The target was a nuclear transport factor 2 family protein from Alphaproteobacteria.

Target sequence: MDKIHLAQFAEATAHNDPDTAFKHVSEHIVLHSPIFDDAFIGKAEVRRVIQAVKSIVDATARTGIAEGDDRVVVFNTITLGGVSAETAELIQVDADGLIDRITVMWRPLRALLEGQGRLAGLLGRDR

Starting nanobody, numbered sequentially along the chain: QVQLQESGGGLVQPGGSLRLSCAASGTTIGNFIMGWYRQAPGKERELVASIFSSGSTGYAESVEGRFTISRDNVKNTLYLQMNSLKPEDTAMYYCRDFFNGSWGQGTQVTVSS

In silico complex, binder last:
């Protein structure tokens, strides 16, 4: 399996380069939020979500990366609204190697609550 | 502290070959995804090759079939074998540690007749 799309996506999002990142994404991508129950579906919608989250984050630092056959997990620390979070982003690919699923996880609860408060209006989601 | 030092660049004729090396210290290159980027004058850096800890690789379409990324875990060194070089491959080449986000200083490759 050629893993160039997985590598390109992980790096492009770390550099806040959505134009490059989304060249490697399936049109059928699904993003599972750490905050909101229902998934975000589709390339345009997932791009909108990622940009909204970036707009409320004051700082990001890569803390690790773990690998699987068809996936990576990117670990970061972020700060928002005076609160720090540890994050993990599980990034998975389809049979063509394009990114088709992202699952985002945060800790601690204080960070999720801060994120919810800032993102609900931006994303049009209540919970 | 992670340090990455590229070498092996130079001037080469079209169709020629070069082998780039990236010596690493402060990190173990076999444990994490690593890659080679390049930046041509007036262009953004682009990822041209990556190698995962499993040994799985990925290549940009522009270099697939011509470039080969590899590593020597004993020497803690990443390599890029570049064959069938074209003028379009002229760029500064950088190695990159995806885990720590570190860059090397770069090595210049110039393909010209």
């Amino acid at each position: 399996m050629d893993k160039i799309h997985l590598a390109q996506f992980a790096e492009a999002t770390a550099h806040n380069d959505p134009d490059t990142a989304f060249k490697h994404v399936s049109e059928h991508i699904v993003l599972h939020s750490p905050i909101f129950d229902d998934a975000f579906i589709g390339k345009a919608e997932v791009r909108r979500v990622i940009q909204a989250v970036k707009s409320i984050v004051d700082a990001t630092a890569r803390t690790g990366i773990a690998e699987g056959d068809d996936r990576v997990v990117v670990f970061n620390t972020i700060t928002l609204g005076g609160v720090s979070a540890e994050t993990a982003e599980l990034i998975q690919v389809d049979a063509d190697g394009l990114i088709d699923r992202i699952t985002v996880m945060w800790r601690p609860l204080r960070a999720l609550l801060e994120g919810q408060g800032r993102l609900a209006g931006l994303l049009g989601r209540d919970r | 502290q992670v340090q990455l030092q590229e070498s092996g660049g130079g001037l080469v004729q079209p169709g020629g070959s070069l082998r780039l090396s990236c010596a690493a210290s402060g990190t173990t290159i076999g444990n994490f995804i690593m890659g080679w980027y390049r930046q041509a004058p007036g262009k953004e850096r682009e990822l041209v090759a990556s190698i995962f800890s499993s040994g799985s690789t990925g290549y940009a379409e522009s270099v697939e079939g011509r470039f080969t990324i590899s590593r020597d875990n004993v020497k803690n060194t990443l390599y890029l074998q570049m064959n069938s070089l074209k003028p379009e491959d002229t760029a500064m080449y950088y190695c990159r540690d995806f885990f720590n986000g570190s860059w090397g200083q770069g090595t210049q490759v110039t393909v010209s007749s």

All structures and binding outcomes described here were computed, and none was measured experimentally.

## Mutant 1: positions 52, 56 and 98

Swapping Phe52 to Tyr and Ser56 to Arg in CDR2, together with Phe98 to Tyr in CDR3, was predicted to impair binding severely. In the starting nanobody, Phe52 lay against the target's Lys3, Leu6, Ala7 and Glu67, Ser56 against its Lys3, and Phe98 against its Ala7 and Glu11. The mutant could not be placed reliably on the target, and no single swap could be blamed. The starting sequence remained the working design.

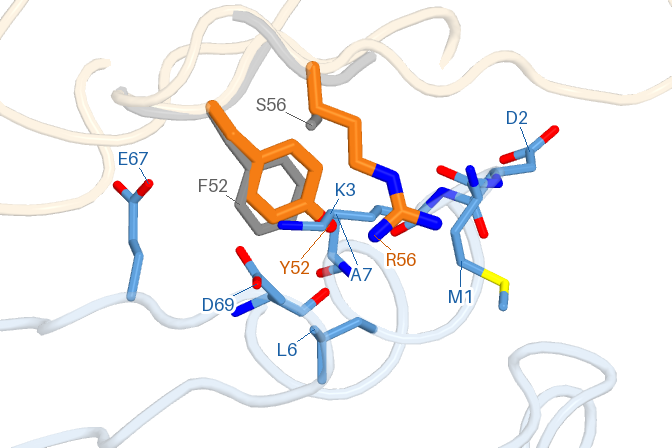
Phe52 to Tyr and Ser56 to Arg, overlaid on the earlier pose, with old side chains gray, new ones orange, and target residues including Lys3, Leu6 and Glu67 blue. Dashes in these pictures mark polar contacts in a single prediction; the discussion ignores those that don't recur across predictions.

## Mutant 2: positions 52, 98 and 99

A mutant combining Phe52 to Lys, Phe98 to Pro and Phe99 to Tyr ranked far lower than the working design. It removed the rings flanking target Ala7 and added a hydroxyl to the ring covering target Gly64 and Ile65. No dependable binding mode emerged. A partly buried charge or a proline-constrained CDR3 may have contributed, but the effects could not be separated.

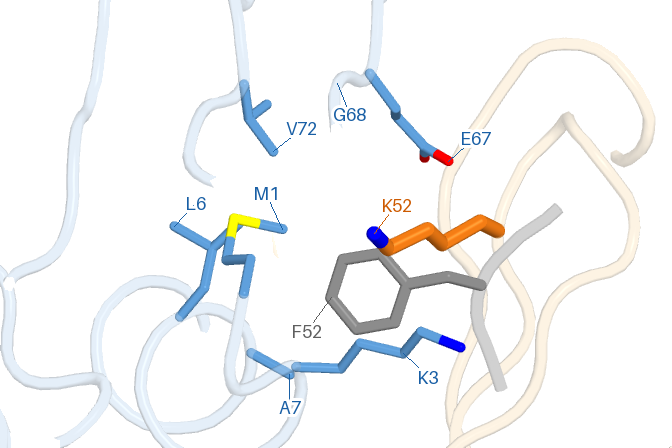
Phe52 to Lys among target residues including Lys3, Leu6, Ala7 and Glu67.

## Mutant 3: position 32

Phe32 to Leu, in CDR1, was disfavored by the calculation. The original ring only grazed target Glu67, yet the mutant's position on the target was uncertain. So marginal a contact did not explain the decline, and Phe32 was retained.

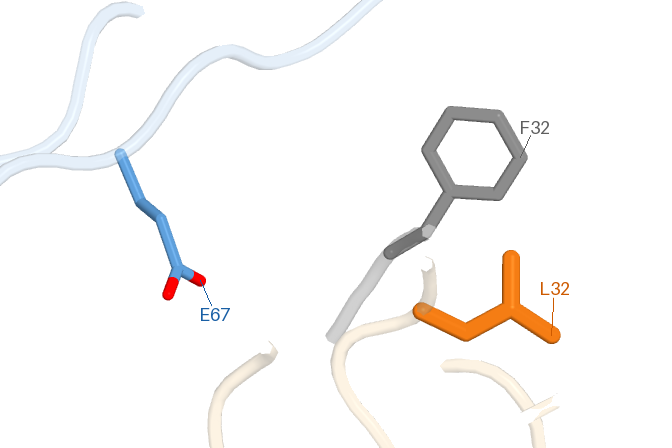
Phe32 to Leu beside target Glu67.

## Mutant 4: position 50

The CDR2 swap Ser50 to Ala was predicted to improve binding. Serine had made light contact with target Ile4 and Ala7, whereas alanine brushed only Ala7. Elsewhere, binder Ile33 lost its packing against target Ile65, and binder Leu47 its backbone hydrogen bond to target Gln8. The contacts offered no obvious gain, although removing a hydroxyl beside nonpolar residues may have lowered the cost of shedding water. Ala50 entered the working design.

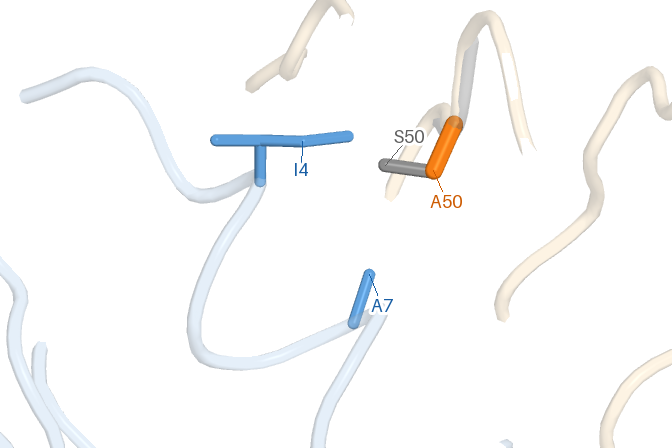
Ser50 to Ala near target Ile4 and Ala7.

## Mutant 5: position 98

Changing Phe98 to Leu in CDR3 left the ranking essentially unchanged. Leucine still rested on target Ala7 but lacked the phenylalanine's packing against target Glu11 and its backbone hydrogen bond to target Arg62. Among other shifts, binder Phe52 reached target Val72, and a backbone hydrogen bond to target Glu67 passed from binder Ile33 to Ser54. Gains and losses apparently balanced, and the swap was not adopted.

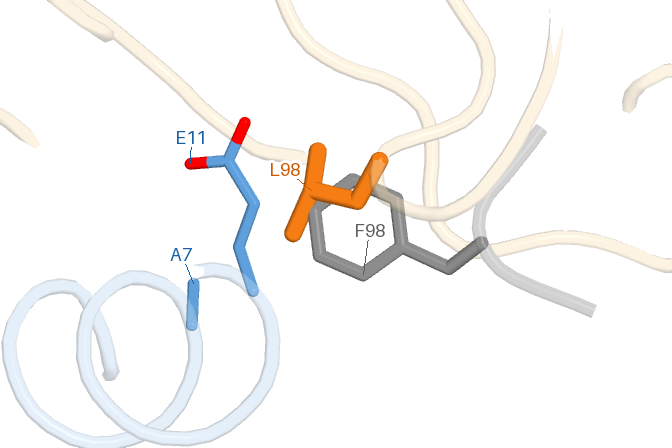
Phe98 to Leu with target Ala7 and Glu11.

## Mutant 6: positions 54, 59 and 99

With Ser54 to Gly and Tyr59 to Arg in CDR2, and Phe99 to Glu in CDR3, the nanobody outperformed the working design in silico by a wide margin. Ser54 and Tyr59 had scarcely met the target. Gly54 now formed a backbone hydrogen bond to target Glu67, while Arg59 engaged target Asp2 through a backbone hydrogen bond and a salt bridge. Glu99 exchanged the ring's packing along target Thr63, Gly64 and Ile65 for a salt bridge with target Arg62.

Binder Phe32 also settled against target Arg62 and Ile65, and binder Phe52 against Ile65, although binder Ile33 and Leu47 lost contacts. Better charge complementarity was a plausible explanation, but this mutant could not apportion the credit. All three swaps were carried forward.

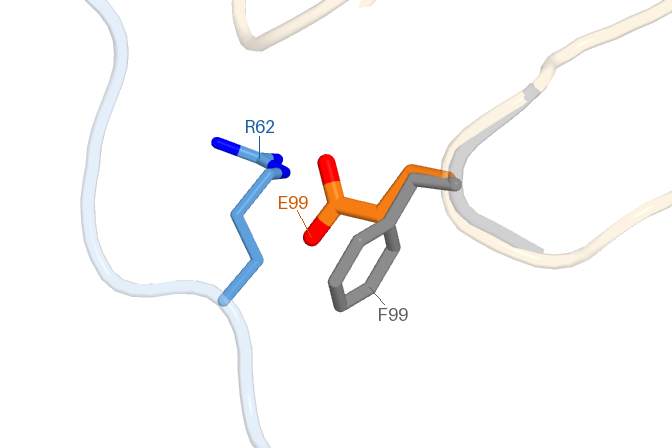
Phe99 to Glu beside target Arg62, with the old binder overlaid on the new pose.

## Mutant 7: positions 55, 59 and 98

Gly55 to Ala and Arg59 to Ile in CDR2, combined with Phe98 to Asp in CDR3, gave what was expected to be a much weaker binder. Ala55 gained a backbone hydrogen bond to target Glu67, and Ile59 kept the backbone bond to target Asp2 without the salt bridge. Asp98 paired with target Arg62 but abandoned the packing against target Ala7 and Glu11. Replacing that nonpolar cover with a carboxylate near Glu11 may have been costly, though the swap was not tested alone. None of the three was kept.

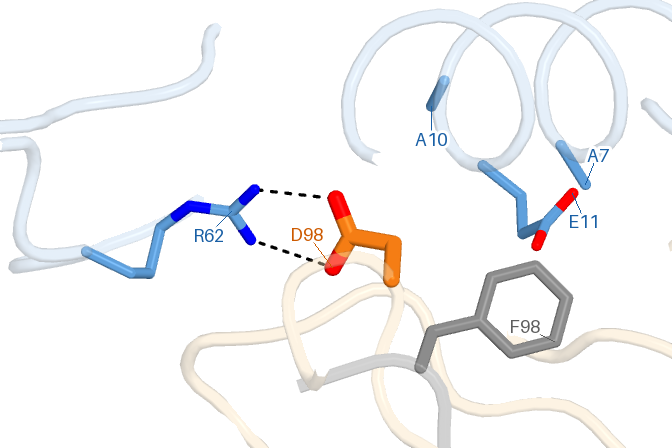
Phe98 to Asp with target Ala7, Ala10, Glu11 and Arg62.

## Mutant 8: position 98

Phe98 to Leu, now made in the design carrying Gly54, Arg59 and Glu99, ranked higher. Here leucine preserved the ring's contacts with both Ala7 and Glu11 on the target helix. Along the target strand, binder Phe32 gained packing against Thr63 and Gly64, and binder Ile33 against Ile65. The smaller side chain may have let CDR1 sit closer. Leu98 joined the working design, and the contrast with mutant 5 showed that a swap's predicted value could depend on the surrounding sequence.

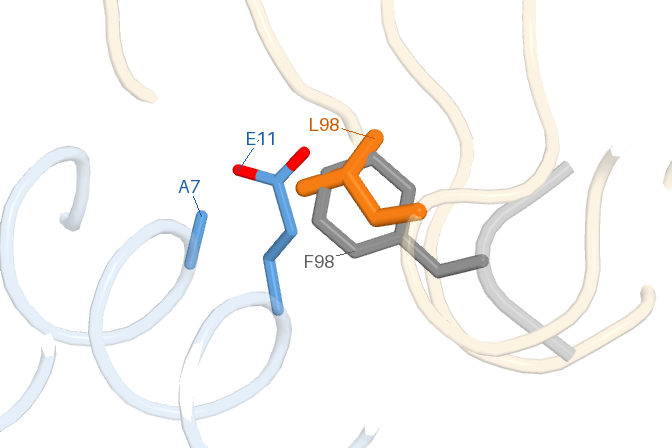
Phe98 to Leu alongside target Ala7 and Glu11.

## Mutant 9: position 52

On its own, Phe52 to Tyr was strongly disfavored by the calculation. This CDR2 ring had nestled between Lys3, Leu6 and Ala7 near the target's N terminus and Ile65, Glu67 and Val72 on its strands. With tyrosine, no reliable complex was obtained. The largely nonpolar site probably offered neither room nor a suitable partner for the added hydroxyl, and Phe52 stayed.

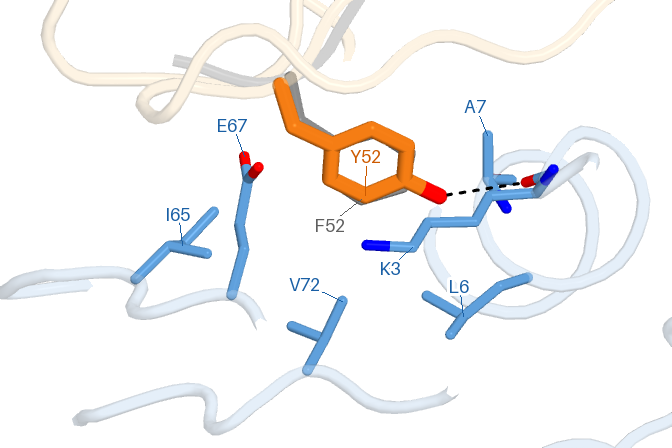
Phe52 to Tyr among target Lys3, Leu6, Ala7, Ile65, Glu67 and Val72.

## Mutant 10: position 98

The Leu98 to Trp mutant markedly underperformed the working design in silico. Tryptophan spread across target Ala10, Glu11, Ala14 and Arg62 and made a backbone hydrogen bond to Arg62, but it lost leucine's contact with target Ala7. Binder Glu99 no longer lay against target Ala14, and binder Ser56 lost its backbone bond to target Glu67. The bulky indole seemed to gain surface at the expense of better-placed interactions, so Leu98 was kept.

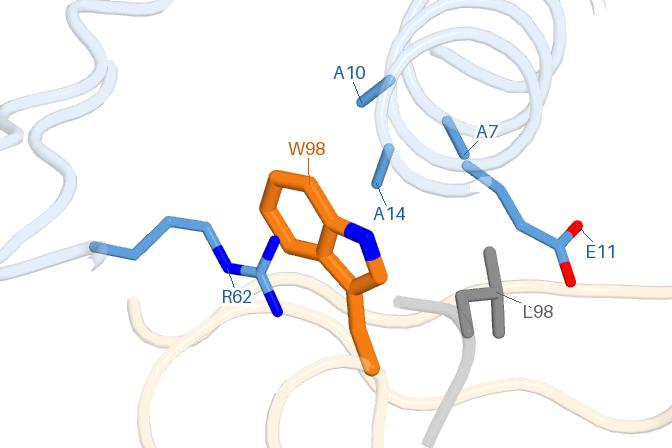
Leu98 to Trp with target Ala7, Ala10, Glu11, Ala14 and Arg62.

## Mutant 11: position 58

Swapping Gly58 to Phe in CDR2 was predicted to impair binding greatly. Glycine had skimmed target Asp2, Lys3 and Ile4, next to the main-chain hydrogen bond between binder Thr57 and target Lys3. The mutant had no well-defined placement and was dropped. A large ring probably obstructed the close approach of the two backbones.

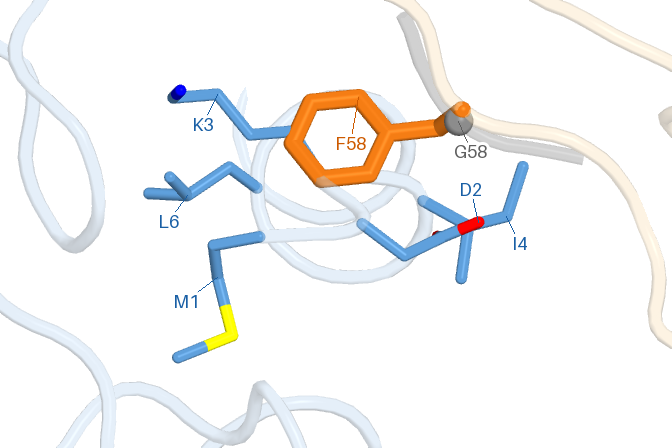
Gly58 to Phe, overlaid on the earlier pose, near target Asp2, Lys3 and Ile4.

## Mutant 12: position 54

The calculation neither favored nor disfavored Gly54 to Ala in CDR2. Alanine kept the backbone hydrogen bond to target Glu67 and added packing against it, while binder Ser53 gained a backbone bond to the same residue. The methyl group appeared to be tolerated without net benefit, and the working design kept Gly54.

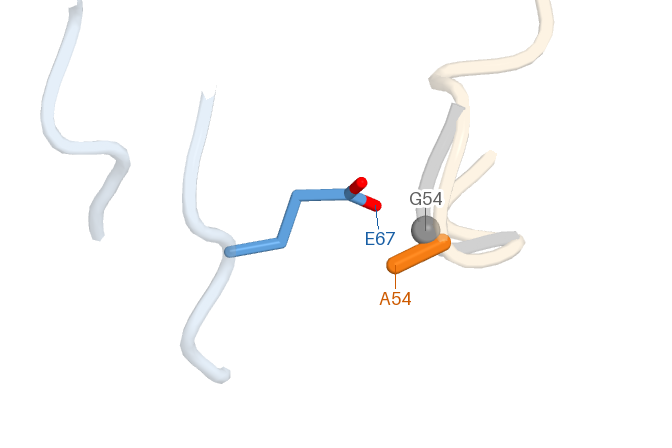
Gly54 to Ala beside target Glu67.

## Mutant 13: positions 32, 56 and 99

Phe32 to His, Ser56 to Asp and Glu99 to Tyr, one swap in each CDR, together ranked far lower. Phe32 had covered the target strand from Arg62 to Ile65, Ser56 had hydrogen-bonded to target Lys3 and Glu67, and Glu99 had paired with target Arg62. The new complex was too uncertain to interpret, and the mutant was discarded. Poorer strand packing, repulsion between Asp56 and target Glu67, and removal of the salt bridge were all possible causes.

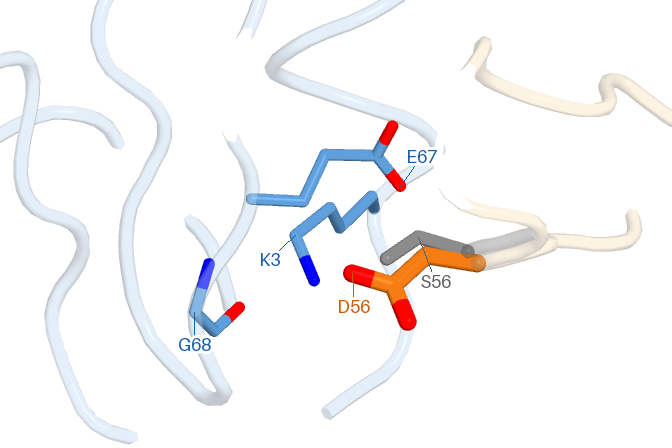
Ser56 to Asp, overlaid on the earlier pose, with target Lys3, Glu67 and Gly68.

## Mutant 14: position 59

The CDR2 mutant Arg59 to Asn was expected to bind about as well as the working design. Asparagine gave up the salt bridge with target Asp2 but retained the backbone hydrogen bond. This suggested that the charge pair contributed little, as is common for salt bridges exposed to water. Arg59 remained in place.

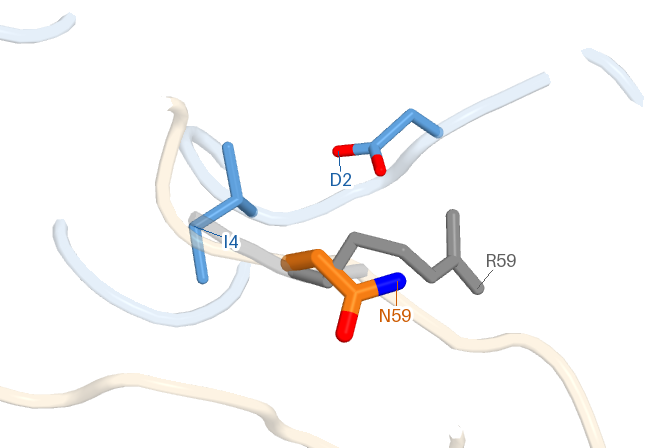
Arg59 to Asn near target Asp2 and Ile4.

## Mutant 15: position 99

Shortening Glu99 to Asp in CDR3 was predicted to impair binding. Aspartate still formed a salt bridge with target Arg62 and added a backbone hydrogen bond to target His15, but it lost the packing against target Ala14. Charge alone therefore seemed insufficient. Glutamate, whose extra methylene probably allowed it to meet Ala14 and Arg62 together, was retained.

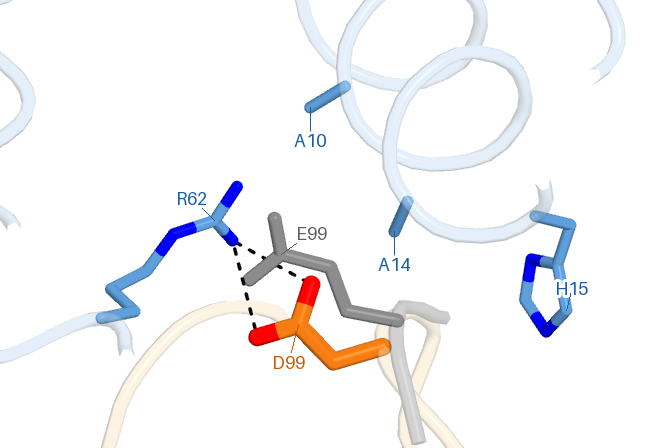
Glu99 to Asp with target Ala10, Ala14, His15 and Arg62.

## Mutant 16: position 99

Glu99 to Leu underperformed in silico. Leucine made close contact with target Ala10, Ala14 and Arg62 but could not form the salt bridge. Read alongside the aspartate mutant, this implied that the position benefited from negative charge and reach in combination. Glu99 again stayed.

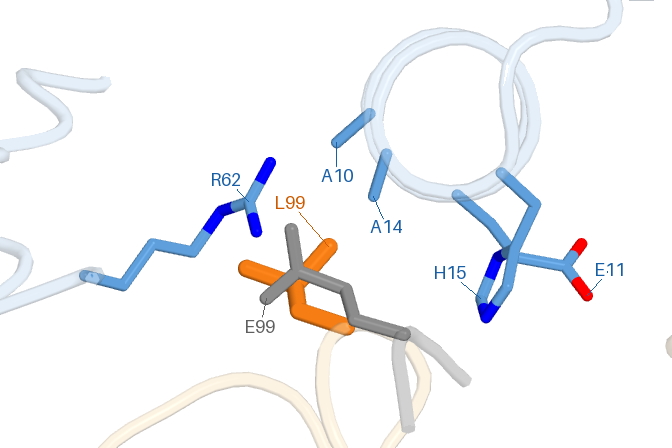
Glu99 to Leu with target Ala10, Glu11, Ala14, His15 and Arg62.

## The resulting design and the target's preferences

The best design overall was mutant 8, which ranked far higher than the starting nanobody and had a confidently predicted interface. It carried Ser50 to Ala, Ser54 to Gly, Tyr59 to Arg, Phe98 to Leu and Phe99 to Glu.

Final sequence: QVQLQESGGGLVQPGGSLRLSCAASGTTIGNFIMGWYRQAPGKERELVAAIFSGGSTGRAESVEGRFTISRDNVKNTLYLQMNSLKPEDTAMYYCRDLENGSWGQGTQVTVSS

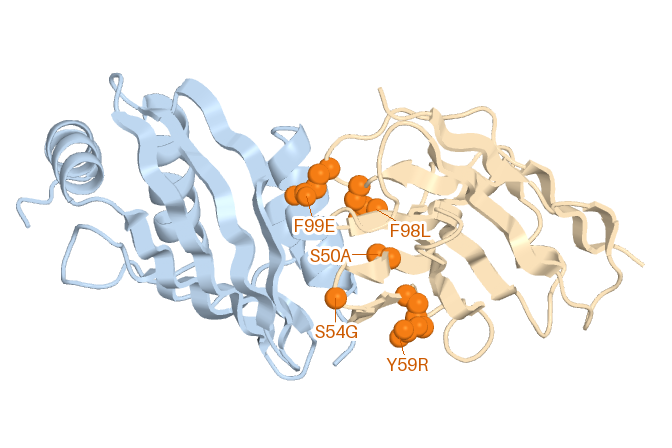
The whole final complex, with the target pale blue, the binder pale orange and the side chains that differ from the start shown as orange spheres.

The predictions favored a binder that laid nonpolar side chains across the target's helix and neighboring strand. Phe52 bridged the two, Phe32 and Ile33 covered the strand, and the moderately sized Leu98 rested against target Ala7 and Glu11. Framework Leu47 met target Ile4 and Gln8, and alanine was preferred to serine at binder position 50.

Polar contacts surrounded this packing. Binder position 99 was best served by glutamate, which both paired with target Arg62 and reached target Ala14. In CDR2, Gly54, Ser56, Thr57 and Arg59 held the target's Asp2, Lys3 and Glu67 largely through backbone hydrogen bonds, consistent with the tolerance for alanine at 54 and asparagine at 59. Binder Tyr37 and Arg96 engaged target Glu11, with Arg96 also bonding to target His15, although neither was varied.

The calculations argued most strongly against a ring hydroxyl at binder position 52, a bulky ring at 58 and tryptophan at 98. They also disfavored leucine at 32 and either a shorter acid or leucine at 99. Added contacts alone did not reliably raise the ranking, and the favored side chains were those whose size and polarity appeared to suit their own site without disturbing their neighbors.